The site on this arsenate reductase posed a mixed chemical problem. Its helices displayed tyrosine rings and aliphatic side chains among lysines and carboxylates, so a binder had to cover nonpolar surface while accommodating charges of both signs.

Target sequence: MKNEILFVYNSNKHEDKKALGYVKTMQHHKVKEFDVQKDIFTELQLLEIAQKLGASPEILMDKTSDIFKQNFKGKDLSTSDIPTVLRENTDLISTPILIYHDRAKILASGYELIKDDMDEKHIKVKDSVSDGEK

Starting minibinder, 73 residues: SAEEVRRENREKILILIPYAQRILRAKGFSVKSGDPDGEINEELMKEMVPEAFEDYQEAKAALEKLEAEAKNQ

Computed backbone of the complex, before any changes:
């Protein structure tokens, strides 16, 4: 429980499943999977995720999705309606989401997790080349 | 821009090779340490680290496409 990551994803999205592969390589954490196609969040759970993201519930609406562009773009939705809309339209949910303790992050890709760690090593590798091989 | 895409994809390859090598070593494979521009066994990467292999192949394809387009200008 202390080292548990909740990974929220959509099994209809190839990029989400690929991101899950990257997350599973993370050592020292247990990964709990939540597939929005198999289970439904309550409205309270969606509000809690938005709070952990540091944002209003609108952040959970994926504005790049076809369903948003076709059905919701240009419409006035109240903030109170958003959890219901997300529960009724699971492909609208901004996935994947990495949740750890009281924090959450919407990932653009699983590669982002690796890039941040390897960027530090990439800089050090460049410095090592300048200093010669050790 | 094309320059940004080129830089981004080169960086991605330089990150994904050592990442995949680390995962292969953790799985018990003998993987030689090397230059970030070094080769990796792509068949093994595809089998054992398929998510990284997919991103790696996409980055290579993007660079090849940009190189081909530059020659046609």
């Amino acid at each position: 429980m202390k080292n548990e990551i909740l990974f929220v994803y959509n099994s209809n999205k190839h990029e989400d499943k690929k991101a899950l592969g990257y997350v599973k390589t993370m050592q020292h954490h247990k990964v709990k999977e939540f597939d929005v196609q198999k289970d439904i969040f309550t409205e309270l759970q969606l509000l809690e995720i938005a709070q952990k993201l540091g944002a209003s519930p609108e952040i959970l609406m994926d504005k790049t999705s076809d369903i948003f562009k076709q059905n919701f773009k240009g419409k006035d939705l109240s903030t109170s309606d958003i959890p219901t809309v997300l529960r009724e339209n699971t492909d609208l949910i901004s996935t994947p989401i990495l949740i750890y303790h009281d924090r959450a992050k919407i990932l653009a890709s699983g590669y982002e997790l690796i890039k941040d760690d390897m960027d530090e090593k990439h800089i050090k590798v460049k410095d090592s080349v300048s200093d010669g091989e050790k | 821009s094309a320059e940004e895409v080129r830089r981004e994809n080169r960086e991605k390859i330089l990150i994904l090779i050592p990442y995949a090598q680390r995962i292969l070593r953790a799985k018990g494979f003998s993987v030689k340490s090397g230059d970030p521009d070094g080769e990796i066994n792509e068949e093994l990467m595809k089998e054992m680290v398929p998510e990284a292999f997919e991103d790696y192949q996409e980055a290579k394809a993007a660079l090849e496409k940009l190189e081909a387009e530059a020659k046609n200008q």

No experiment stood behind the structures or binding outcomes described here; all were computed predictions.

In the starting model, binder helix 1 lay against target Tyr22, Thr25 and the stretch from Tyr111 to Asp117. Binder helix 3 met target His14, Lys18, Gly21 and Tyr22. Each mutant was made from the running best, initially this starting design, and all substitutions were in the binder.

## Mutant 1: D37E

Binder Asp37 sat in a loop with no stable contact to the target. In the prediction, the D37E change seemed to do essentially nothing. Glu37 also stayed off the interface, where lengthening a side chain without changing its charge probably mattered little. The substitution was not kept.

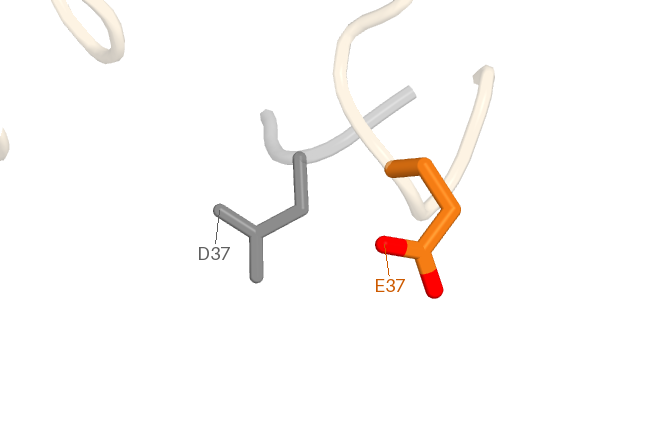
D37E, with the old side chain gray and the new one orange; target residues, blue in close-ups, were too distant to be drawn here. In every panel, a dashed line is a polar contact in that particular model; the text goes by what most predictions agree on, which may be fewer bonds.

## Mutant 2: V49I

V49I added a carbon to binder Val49, a loop residue that did not consistently reach the target. This binder was predicted to bind about as strongly as the running best. Ile49 found no lasting partner either, which likely explained the indifference, and valine was retained.

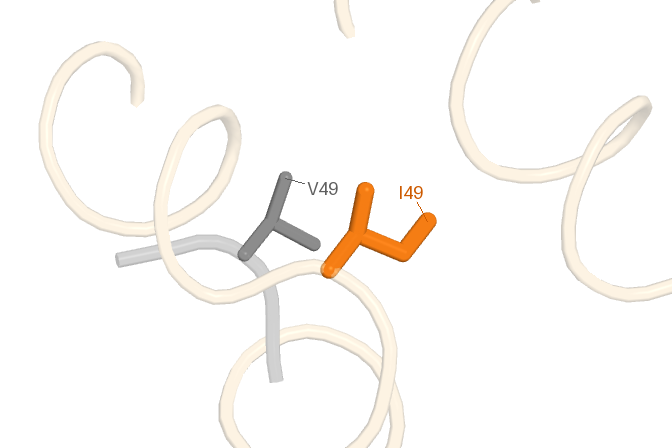
V49I, with no target residue near enough to be drawn.

## Mutant 3: Y19R

Binder Tyr19, in helix 1, rested against target Tyr22 and Ile114 and hydrogen-bonded to Thr25. When the binder took on Y19R, its predicted engagement with the target was severely impaired. No reliable bound arrangement emerged, and the mutant was dropped. A flexible, charged arginine was probably a poor replacement for a ring that covered nonpolar surface while positioning a hydroxyl.

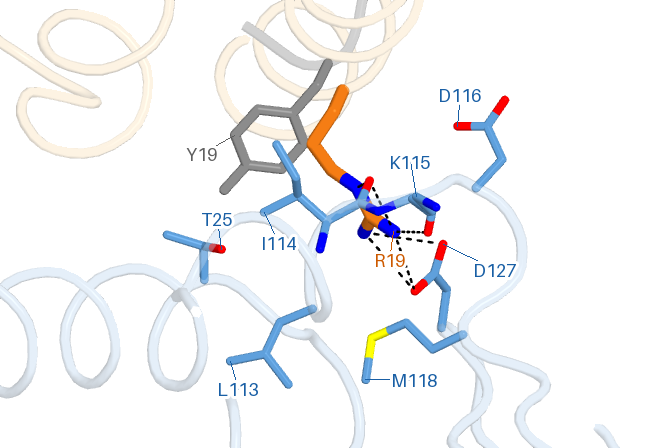
Y19R, shown with target residues including Thr25, Ile114, Lys115 and Met118.

## Mutant 4: I23Q and E51F

Binder Ile23, in helix 1, touched target Thr25, while binder Glu51, in helix 3, lay across target Lys18, Gly21 and Tyr22. Following I23Q and E51F, the binder was expected to bind far less tightly. Its placement became uncertain, so neither new side chain had trustworthy contacts. The loss could not be assigned to either substitution from this mutant, and the pair was discarded.

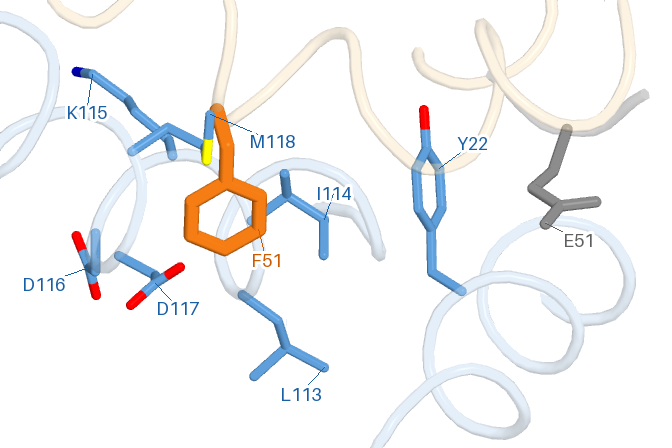
E51F, overlaid on the earlier design's pose, with target residues including Tyr22, Ile114 and Met118.

## Mutant 5: E11N

Binder Glu11, in helix 1, only grazed target Tyr111 and Lys115. Relative to the running best, E11N made the modelled interaction neither appreciably stronger nor weaker. Asn11 brushed target Tyr111 alone, and the charge at this peripheral position appeared dispensable. The running best was unchanged.

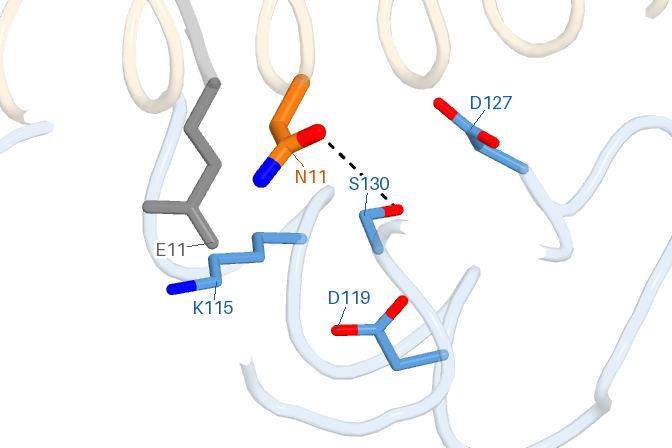
E11N, shown with target Lys115, Asp119, Asp127 and Ser130.

## Mutant 6: L16F and E54R

Binder Leu16, in helix 1, nestled against target Tyr22 and Tyr111. Binder Glu54, in helix 3, hydrogen-bonded to target His14 and formed a salt bridge with Lys18. Per the model, L16F with E54R probably lowered affinity sharply. The complex was no longer well defined, and neither substitution was kept. Phenylalanine might have crowded the tyrosines, or arginine might have repelled target Lys18, but the effects were not separated.

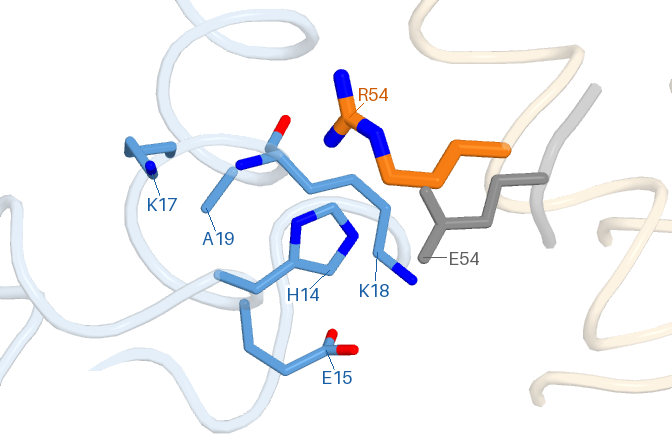
E54R, overlaid on the earlier design's pose, with target residues including His14, Glu15 and Lys18.

## Mutant 7: E54V

Besides its polar bonds, binder Glu54 lay along target His14 and Lys18, close to the like charge of target Glu15. The E54V change seemed to hurt predicted binding badly. It gave no dependable docking and was rejected. Short, nonpolar valine could supply neither the hydrogen bond nor the salt bridge, which likely outweighed any relief from repulsion.

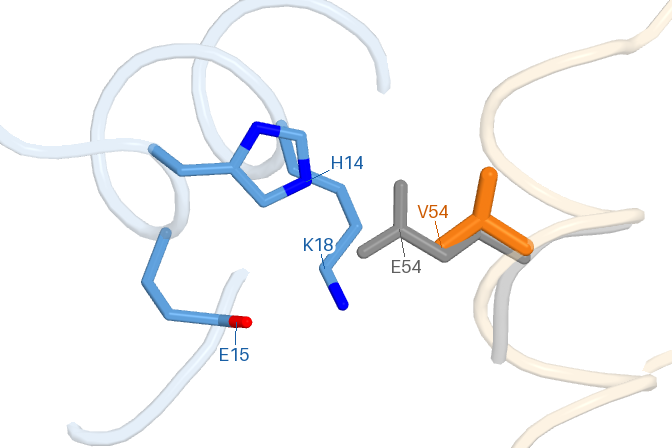
E54V, overlaid on the earlier design's pose, with target His14, Glu15 and Lys18.

## Mutant 8: P18R and A70L

P18R and A70L replaced binder Pro18 in helix 1 and Ala70 in helix 3, neither in regular contact with the target. This binder was predicted to bind much more weakly than the running best. It could not be positioned with confidence and was set aside. The contacts did not explain the loss or show which substitution caused it.

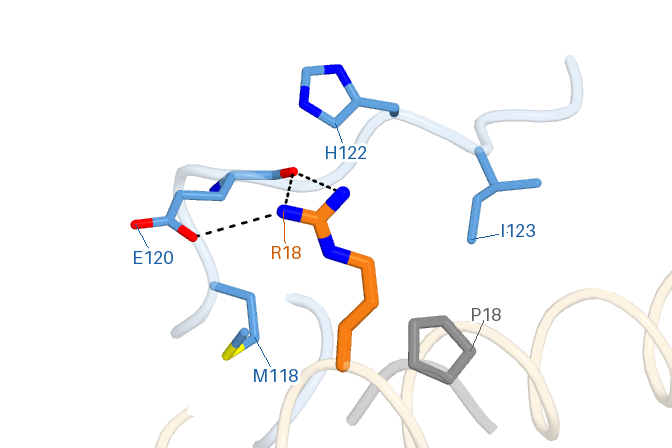
P18R, shown with target Met118, Glu120, His122 and Ile123.

## Mutant 9: E51K

Binder Glu51 leaned on target Lys18, Gly21 and Tyr22 without forming a salt bridge. Once the binder took on E51K, its computed engagement was greatly impaired. No convincing complex remained, so glutamate stayed. A plausible cause was the arrival of a positive charge beside target Lys18.

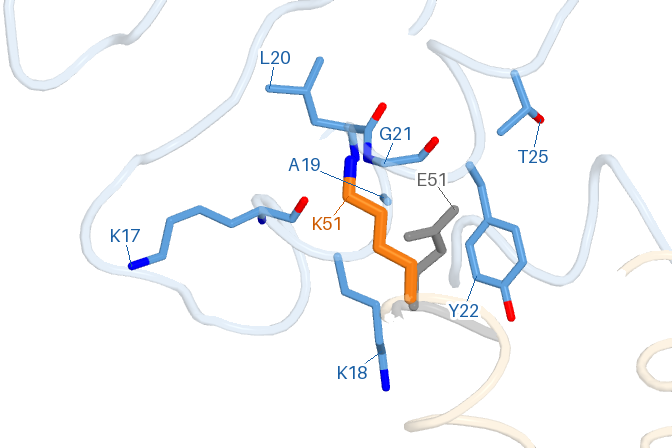
E51K, overlaid on the earlier design's pose, with target residues including Lys18, Gly21, Tyr22 and Thr25.

## Mutant 10: L14Q

Binder Leu14 belonged to helix 1 but had no persistent target partner. Following L14Q, the binder was expected to bind less tightly, and the substitution was dropped. Gln14 had no such partner either, so direct contacts offered no explanation. Leucine may have helped support the binder's own fold.

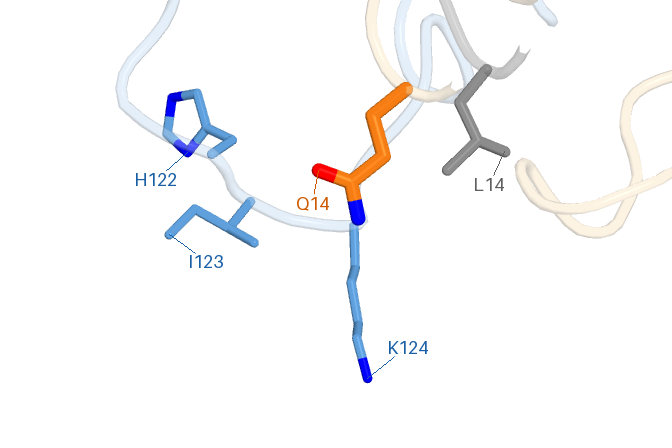
L14Q, shown with target His122, Ile123 and Lys124.

## Mutant 11: K12E and A52Y

Binder Lys12, in helix 1, lay against target Tyr111, and binder Ala52, in helix 3, just reached target Tyr22. Relative to the running best, K12E with A52Y made the predicted interaction far weaker. The binding mode was unresolved, and the pair was not kept. Glutamate may have covered target Tyr111 less well than lysine's long chain, or tyrosine may have been too bulky at position 52.

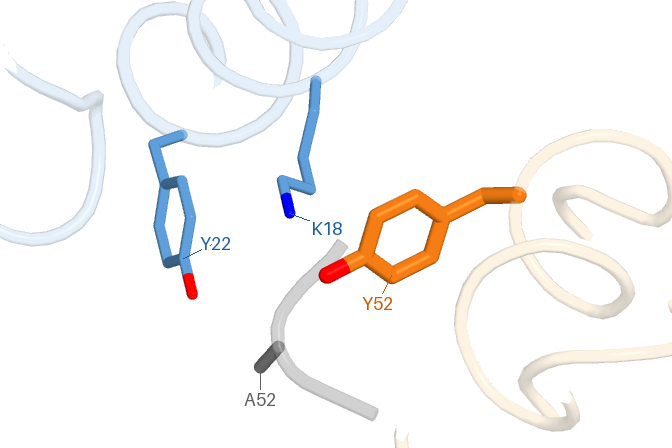
A52Y, overlaid on the earlier design's pose, with target Lys18 and Tyr22.

## Mutant 12: E11D and K12E

Binder Glu11 skimmed target Tyr111 and Lys115, next to the firmer contact between binder Lys12 and that tyrosine. Per the model, E11D with K12E probably caused a large drop in affinity. No credible pose was found, and the mutant was discarded. Suspicion fell on K12E, since it appeared in both this loss and the previous one, and position 11 had tolerated asparagine. It had not been tested alone, however.

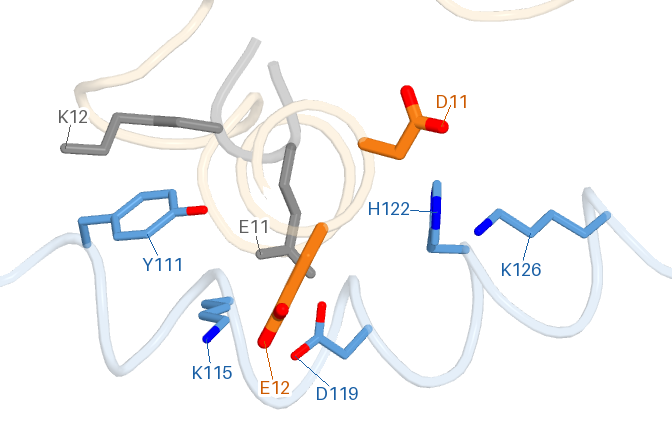
E11D and K12E, overlaid on the earlier design's pose, with target residues including Tyr111, Lys115 and Asp119.

## Mutant 13: E54D

E54D shortened binder Glu54, the partner of target His14 and Lys18, by one methylene while preserving its charge. The change seemed to hurt greatly in the prediction. The bound geometry became unreliable, and glutamate was retained. Together with the valine result, this suggested that the position needed both a carboxylate and enough reach to deliver it.

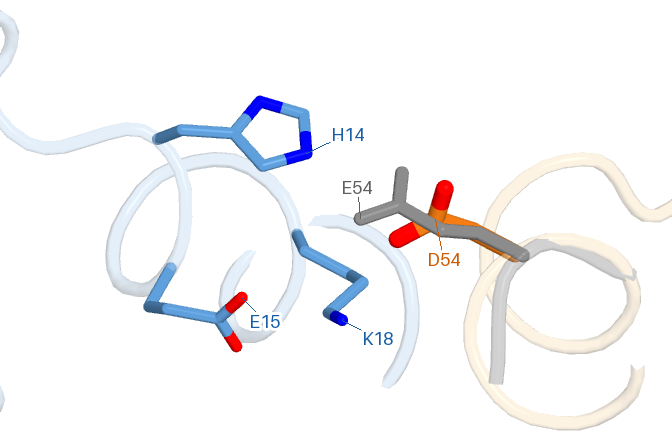
E54D, overlaid on the earlier design's pose, with target His14, Glu15 and Lys18.

## Mutant 14: P18R and M48E

P18R and M48E replaced binder Pro18 in helix 1 and Met48 in helix 2, both without sustained target contact. This binder was predicted to bind more strongly than the running best and took its place, carrying both substitutions forward.

Arg18 lightly touched target Met118 and Asp119, while Glu48 stayed off the interface. Binder Tyr19 and Arg22 gained packing against target Met118, and Arg22 was no longer near the like charge of target Lys121, although binder Asp55 now approached target Glu15.

Removing a proline may have let helix 1 settle against target Met118, but neither substitution could be credited alone. The contrast with mutant 8, which also contained P18R, indicated that the accompanying substitution mattered.

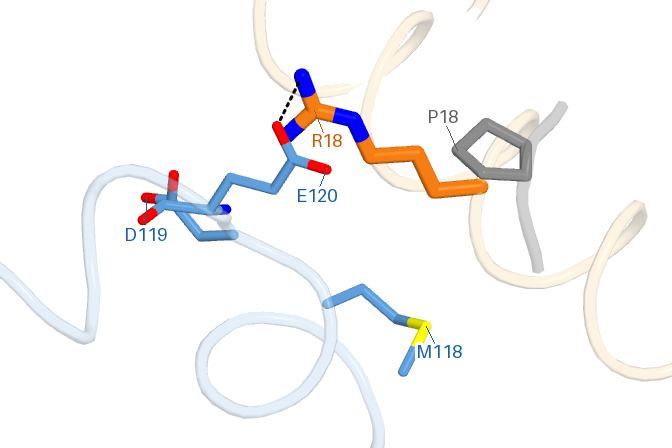
P18R, shown with target Met118, Asp119 and Glu120.

## Mutant 15: R18V

Binder Arg18 made only glancing contact with target Met118 and Asp119. When the binder took on R18V, its modelled engagement was strongly impaired. No well-defined complex formed, so arginine stayed. Such light contacts hardly accounted for so large a loss. Valine's short reach and modest helix propensity might have contributed, and simply lacking proline here appeared insufficient.

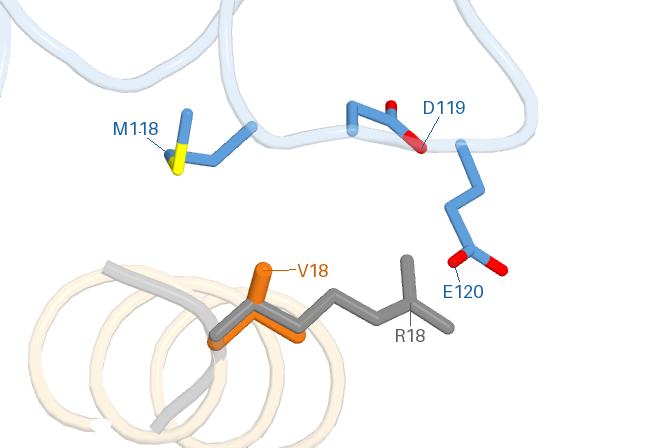
R18V, overlaid on the earlier design's pose, with target Met118, Asp119 and Glu120.

## Mutant 16: Y19T

Binder Tyr19 now contacted target Tyr22, Thr25, Ile114 and Met118, and kept its hydrogen bond to Thr25. Following Y19T, the binder was expected to bind much less tightly. Its position on the target was doubtful, and the mutant was rejected. Threonine retained a hydroxyl but probably could not span these residues. As with arginine, loss of the aromatic ring was the likely problem.

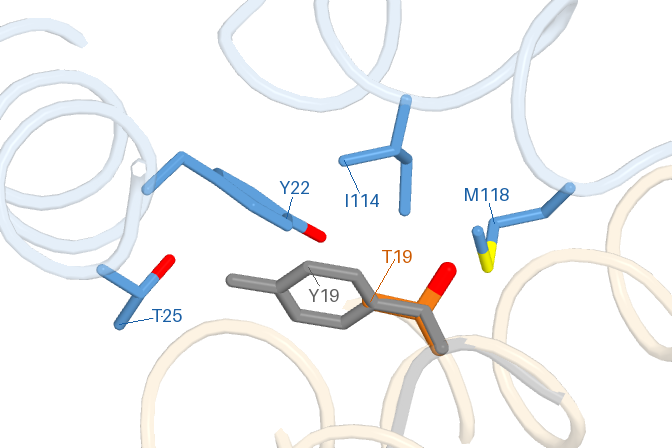
Y19T, overlaid on the earlier design's pose, with target Tyr22, Thr25, Ile114 and Met118.

## Mutant 17: E51F

Binder Glu51 still lay over target Lys18, Gly21 and Tyr22. Relative to the running best, E51F made the predicted interaction stronger, and it was adopted. Phe51 kept those contacts and extended to target Thr25. Binder Glu58 gained a salt bridge with target Lys18, though it also neared target Glu15, and binder Glu11 neared the like charge of target Asp119.

The ring probably covered the shallow surface at target Gly21 better than a charged side chain could. This made I23Q the likelier culprit in mutant 4, although that mutant also lacked P18R and M48E.

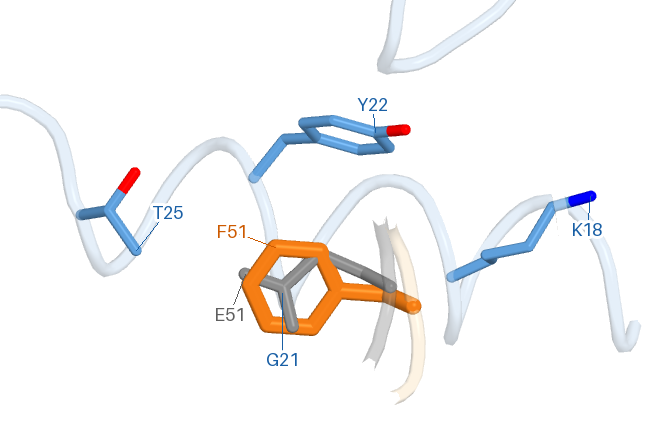
E51F, shown with target Lys18, Gly21, Tyr22 and Thr25.

## The resulting design and the target's preferences

The overall best design carried P18R, M48E and E51F. It was predicted to bind far better than the start, with a confidently modelled interface.

Final sequence: SAEEVRRENREKILILIRYAQRILRAKGFSVKSGDPDGEINEELMKEEVPFAFEDYQEAKAALEKLEAEAKNQ

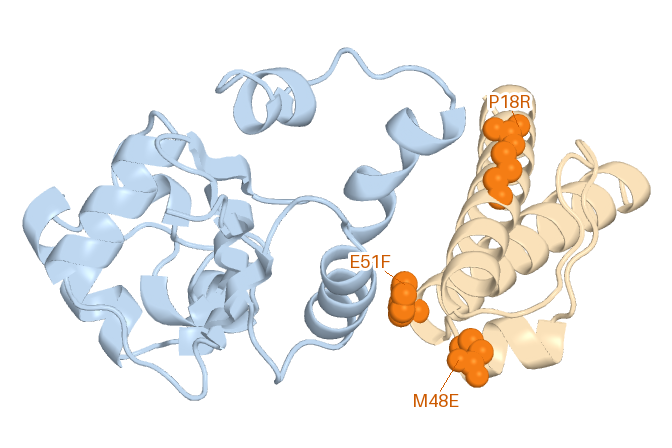
The final complex, with the target pale blue, the binder pale orange and the side chains changed by P18R, M48E and E51F as orange spheres.

On binder helix 1, the predictions favored a tyrosine at position 19, spanning target Tyr22, Ile114 and Met118 and hydrogen-bonding to Thr25. Binder Lys12, Ile15, Leu16 and Ile23 supplied the surrounding aliphatic packing, and Arg22 paired with target Asp117, although none of these was varied alone. Arginine was preferred to valine at position 18, where it hydrogen-bonded to the backbone of target Met118 in the final model.

On helix 3, the predictions favored an aromatic ring at position 51 over target Gly21, with binder carboxylates at 54, 55 and 58 gathered around target Lys18. Position 54 appeared to need the full length of glutamate.

They disfavored losing the ring at 19, placing lysine at 51, shortening or removing the acid at 54, and exchanging binder Leu14 for polar glutamine. Reversing the charge at 12 and making position 23 polar were also suspect, on the weaker evidence of paired substitutions.